Designing a nanobody against Target of Myb protein 1

The target is the VHS domain of Target of Myb protein 1 from Dictyostelium discoideum: ATNELLIQTDWTTVLQISDILNRDPIHARGVVRQVTKKLKDRSRVILLALELADSLLQNCHCTHVYFAERTFQTELCRLIMNKKTKLNVKEKTLEIVESWGNAFQARHDVPGFYETYSFIKRSGYKFP

The starting nanobody, numbered sequentially along its chain, is: QGQLVESGGGLVQPGGSLRLSCADAGDSYDISVMAWYRQAPGKERELVARIFNESNILYADFVKGRFTISRDNAKSTLYLQMNSLKPEDTAMYYCARLVLSGTPGGNDYWGQGTRVTVSA

Every structure and binding outcome here is a computational prediction, not a measurement.

The first mutant combines R50V, N56Y and L100K, and I read it as a predicted loss for binding. In the starting nanobody, R50 and N56 hydrogen-bond to the backbone of target S123 and M81, while L100 rests against target R70, T116 and F119. The mutant cannot be placed reliably, so no single change can be blamed. The starting design remains the parent, the best so far and the base for further changes.

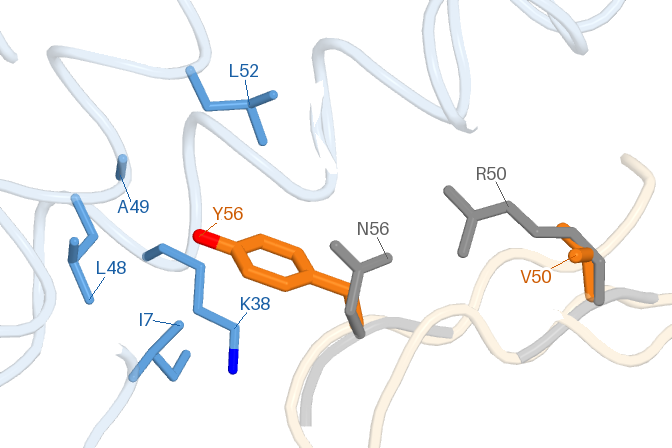
N56Y and R50V, with the old binder laid onto the new pose, old side chains in gray, new ones in orange and target I7, K38, L48, A49 and L52 in blue. In every panel, a dashed line is a polar contact in that particular model; the text follows the consensus of the predictions, so the two can differ.

Mutant S55D behaves as an improved binder in the prediction and becomes the parent. In CDR2, a backbone hydrogen bond to target K83 gives way to packing against that lysine, whose positive charge plausibly suits aspartate. Binder I31 also gains contact with target C77 and R78.

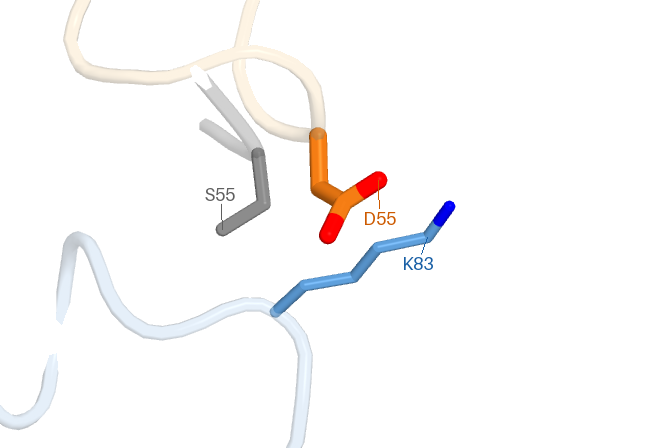
S55D beside target K83.

L100F appears to compromise predicted binding. The parent's CDR3 leucine sits against target T74, C77, T116 and F119. A ring might seem suited to that fairly nonpolar patch, but the mutant's placement is too uncertain to explain the loss.

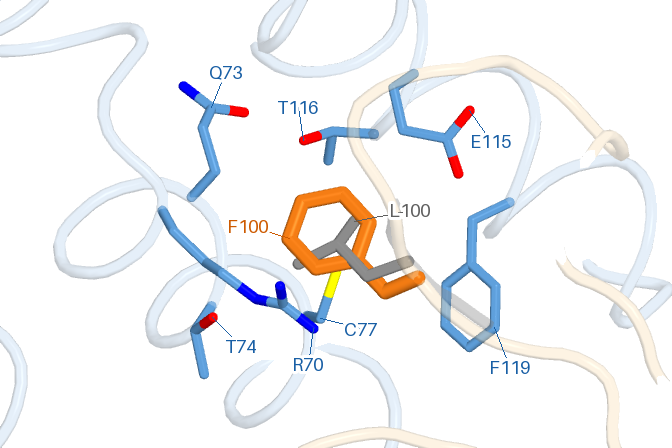
L100F with target R70, Q73, T74, C77, E115, T116 and F119.

As I see it, D55E is a loss for modelled binding. Both acids lie against target K83, so the contacts do not explain why the longer one fares worse.

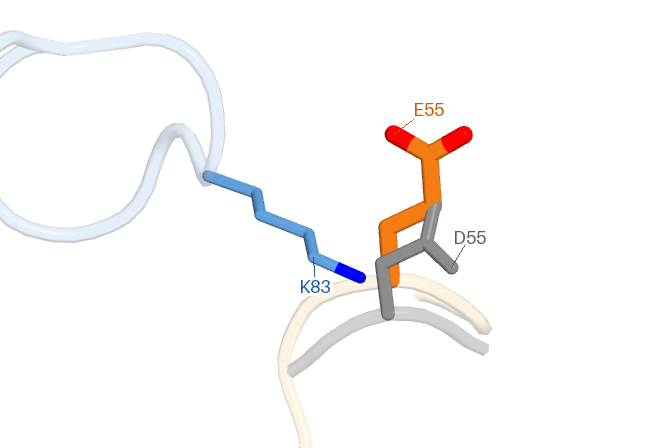
D55E beside target K83.

The mutant with N56D, L100F, P104E and G105P is computed to be a better binder and becomes the parent. F100 keeps the leucine's contacts and adds target Q73 and E115, while the neighbouring binder S101 gains backbone hydrogen bonds to target R70 and E115. D56 gives up the asparagine's hydrogen bonds, and E104 and P105 only graze the target. Since L100F alone loses, the ring's value may depend on its companions, or they may outweigh its cost.

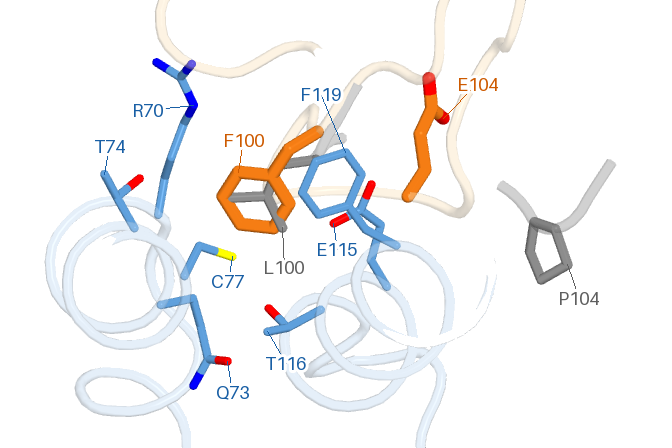
L100F and P104E with target R70, Q73, T74, C77, E115, T116 and F119.

F52T appears to boost predicted binding and is carried forward. The CDR2 phenylalanine simply leans on target M81. Threonine keeps that contact, hydrogen-bonds to the M81 backbone and reaches target Y125, suggesting that a small hydroxyl-bearing residue suits this spot. Elsewhere, binder D30 gains a salt bridge to target R78, though CDR3 loses backbone hydrogen bonds to target R122 and E115.

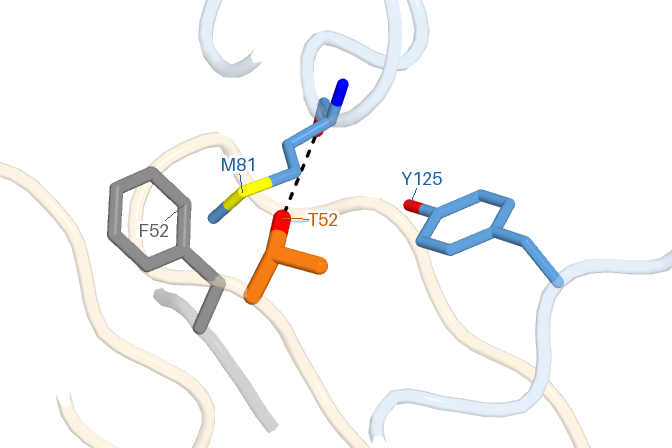
F52T with target M81 and Y125.

I read S32V, R50V, T52F and F100Y together as a large predicted loss. The nanobody shifts pose, with V32 against target R70 and Y100 hydrogen-bonded to target T116. The bonds from binder R50 and T52 to the target backbone disappear, which may leave CDR2 without its anchors.

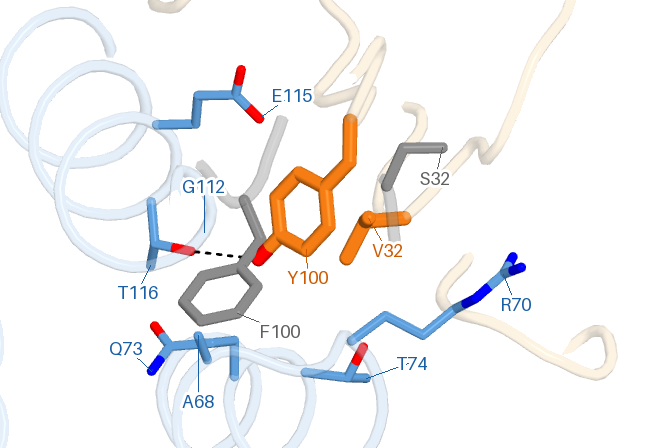
F100Y and S32V, with the old binder laid onto the new pose, near target R70, G112, E115 and T116.

The T52F, D56N and E104S mutant is modelled as a severely compromised binder. In the parent, D56 forms a salt bridge with target K90. Neutral asparagine hydrogen-bonds to target M81 and Y125 but loses that bridge, and F52 cannot make threonine's hydrogen bond. These CDR2 changes are the likelier causes, since binder position 104 only brushes target E115 either way.

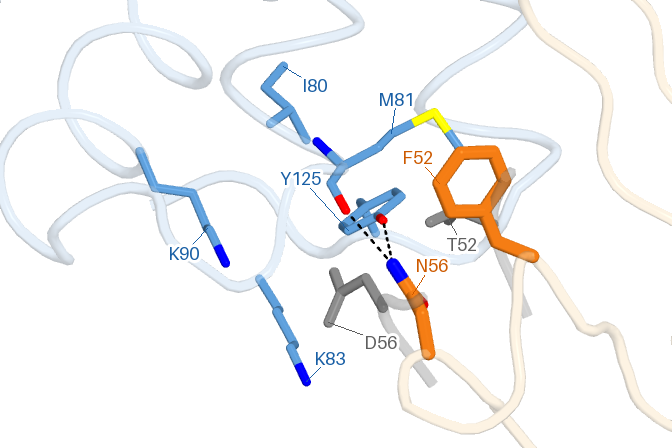
D56N and T52F with target I80, M81, K83, K90 and Y125.

Combining T52Y, D56N, S101L and P105K appears to weaken predicted binding greatly. Again the threonine's hydrogen bond and the bridge to target K90 are gone. In CDR3, L101 loses a backbone hydrogen bond to target R70, while K105 settles against target E115. Binder I31 also comes away from target T74, C77 and R78.

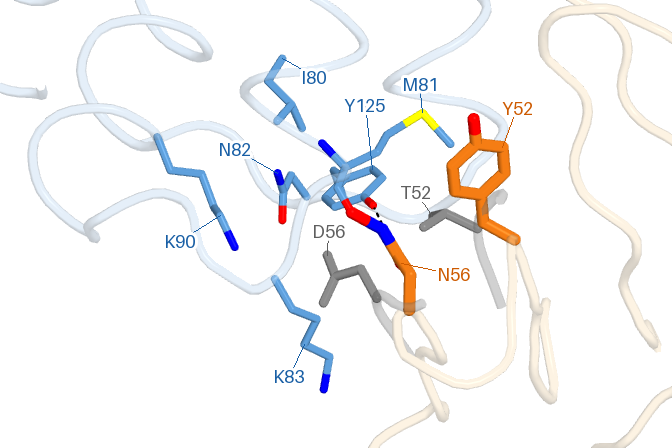
D56N and T52Y with target M81, K83, K90 and Y125.

To my eye, N53S, E104S and N107I are a non-event for predicted binding, and the parent stays. All three positions start with little or no target contact. S104 gains a backbone hydrogen bond to target E115, while binder D30 loses its salt bridges to target R70 and R78 at no evident net cost.

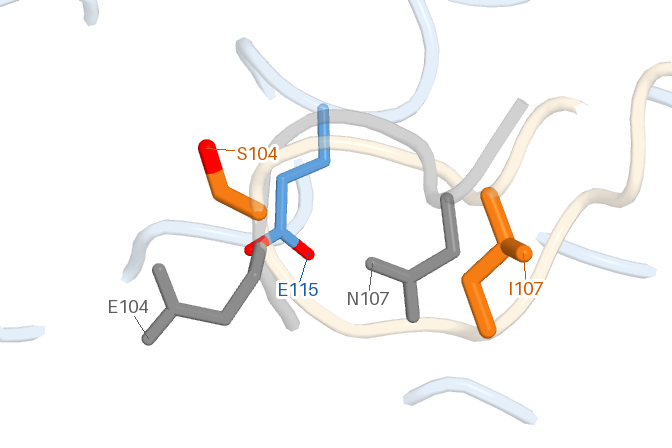
E104S and N107I with target E115.

The mutant carrying L58G, S101L, T103G and E104G is predicted to be about equivalent to the parent and is not kept. Glycine at 58 removes a contact with target G124, but binder L47 picks one up. The CDR3 backbone trades hydrogen bonds with target R70 for ones with target E115, so gains and losses may cancel.

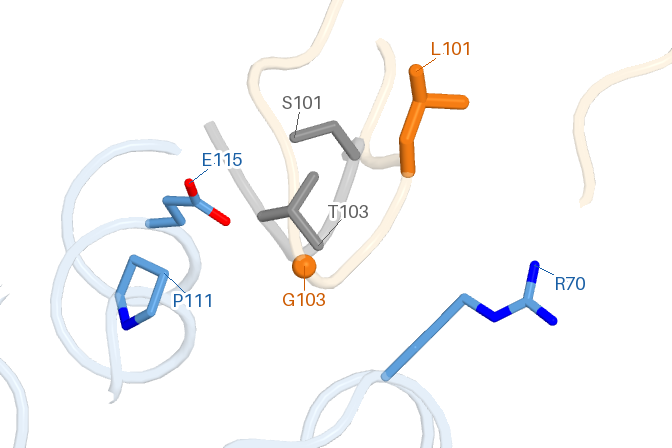
S101L and T103G with target R70, P111 and E115.

E54I, S101K and T103H together appear to weaken computed binding. Isoleucine stays against target R78 but loses glutamate's salt bridge to it, and H103 makes only glancing contacts. K101 keeps the backbone hydrogen bond to target R70 while bringing a positive charge near that arginine, a possible penalty that this mutant does not isolate.

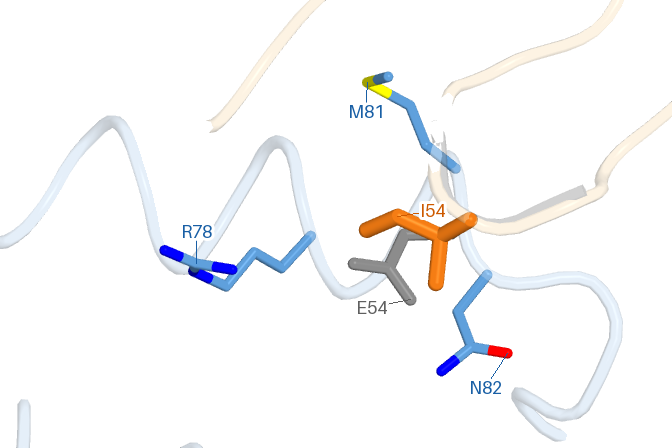
E54I with target R78, M81 and N82.

The way I see it, D56Y is a large loss for predicted binding. Tyrosine still touches target K83 but forfeits both the salt bridge to target K90 and the hydrogen bond to target Y125. As a lone change, it is the clearest sign that this site prefers a compact acid to a bulky ring.

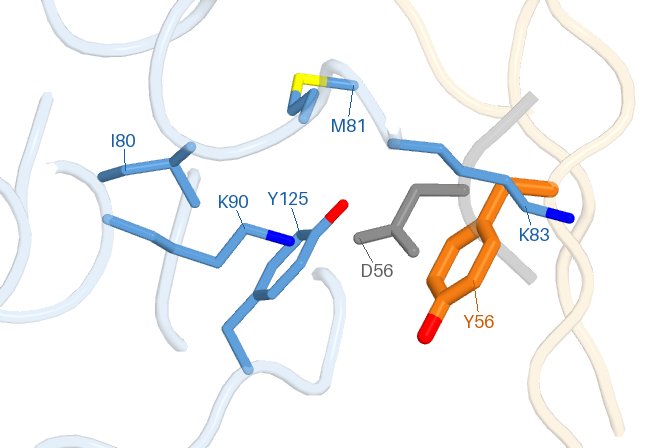
D56Y with target I80, M81, K83, K90 and Y125.

The D30Q, E54N, E104Y and G106T mutant is modelled as a binder on a par with the parent, which stays. Neutral residues at 30 and 54 give up salt bridges to target R70 and R78, while Y104 meets target Y114 and T106 hydrogen-bonds to target E115. Either those bridges matter little or the new CDR3 contacts compensate.

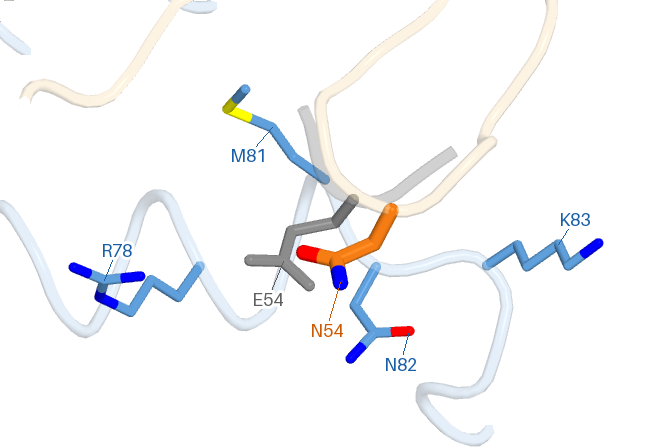
E54N with target R78, M81, N82 and K83.

T52I, E54T, D56E and L98M appear to cut predicted binding sharply. Isoleucine keeps threonine's packing but has no hydroxyl for the target M81 backbone. E56 keeps its charge yet loses the bonds to target K90 and Y125, hinting that length matters too. T54 loses steady contact, while M98 lies against target R122 just as leucine does.

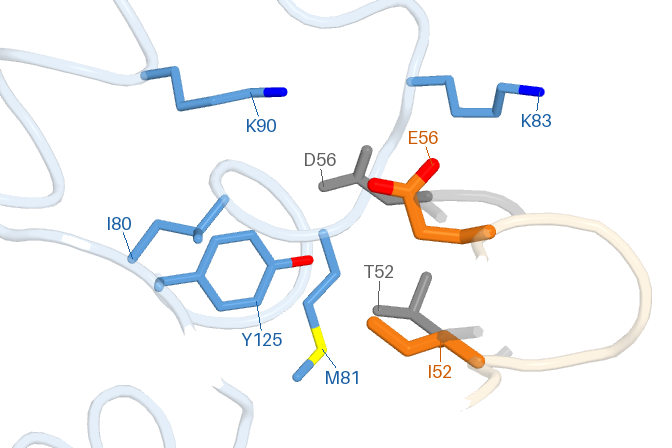
D56E and T52I with target I80, M81, K83, K90 and Y125.

I take G106R as a non-event for modelled binding, and it is not kept. This CDR3 glycine only skims target E115 and R122, and arginine finds no lasting partner.

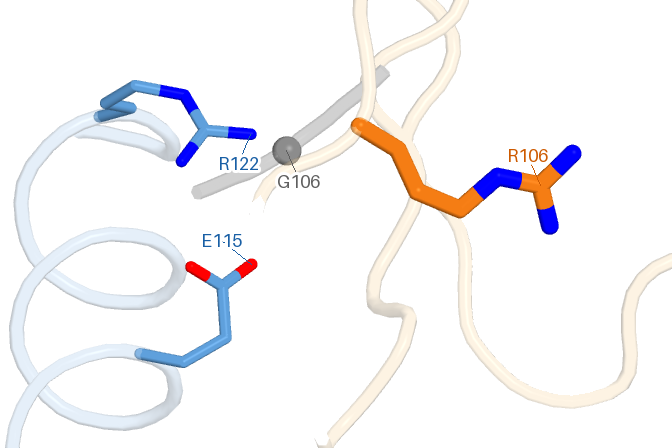
G106R with target E115 and R122.

The mutant with D30R, E54L and S101L is predicted to be an improved binder and becomes the parent. In CDR1, reversing the charge swaps salt bridges with target R70 and R78 for one with target E75. L54 gives up its own bridge, lies along target R78, M81 and N82, and forms a backbone-to-backbone hydrogen bond with target K83. L101 loses its hydrogen bond to target R70. The gain belongs to the combination.

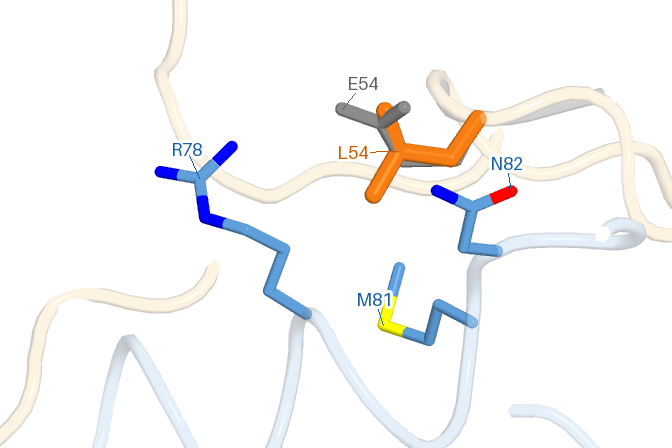
E54L with target R78, M81 and N82.

That mutant is the best overall, with a confidently modelled interface and far better predicted binding than the start. It carries D30R, F52T, E54L, S55D, N56D, L100F, S101L, P104E and G105P: QGQLVESGGGLVQPGGSLRLSCADAGDSYRISVMAWYRQAPGKERELVARITNLDDILYADFVKGRFTISRDNAKSTLYLQMNSLKPEDTAMYYCARLVFLGTEPGNDYWGQGTRVTVSA

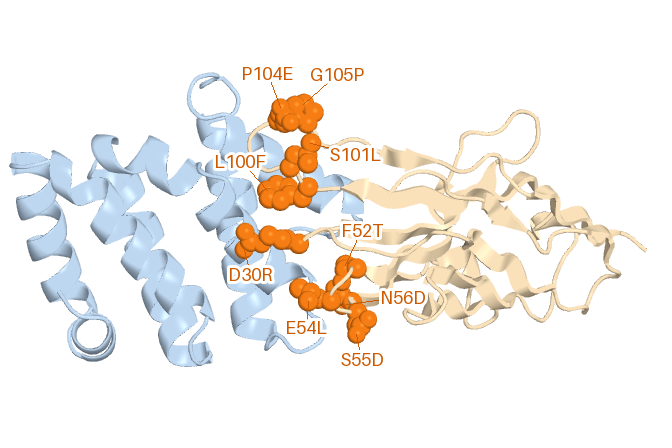
The final complex, with the target in pale blue, the binder in pale orange and side chains that differ from the start as orange spheres.

Above all, the predictions favor a CDR2 fitted around target M81 and Y125 with short polar side chains: threonine at 52 for the target M81 backbone, aspartate at 55 beside target K83, and aspartate at 56 for target K90 and Y125. Binder R50 looks worth keeping for its bond to the target S123 backbone, though it is never changed alone.

Around that core, they favor nonpolar binder residues: I31 and F100 against target T74, C77 and F119, L54 along target R78, and L98 on target R122. Binder R30 and D108 add salt bridges to target E75 and R122. R30, L54 and F100 are supported only in combination with other changes, while binder positions 103 to 107 seem comparatively tolerant.

The predictions disfavor lengthening the binder's acid at 55, and disfavor still more replacing its T52 or D56: every mutant that gives up either is expected to bind far worse.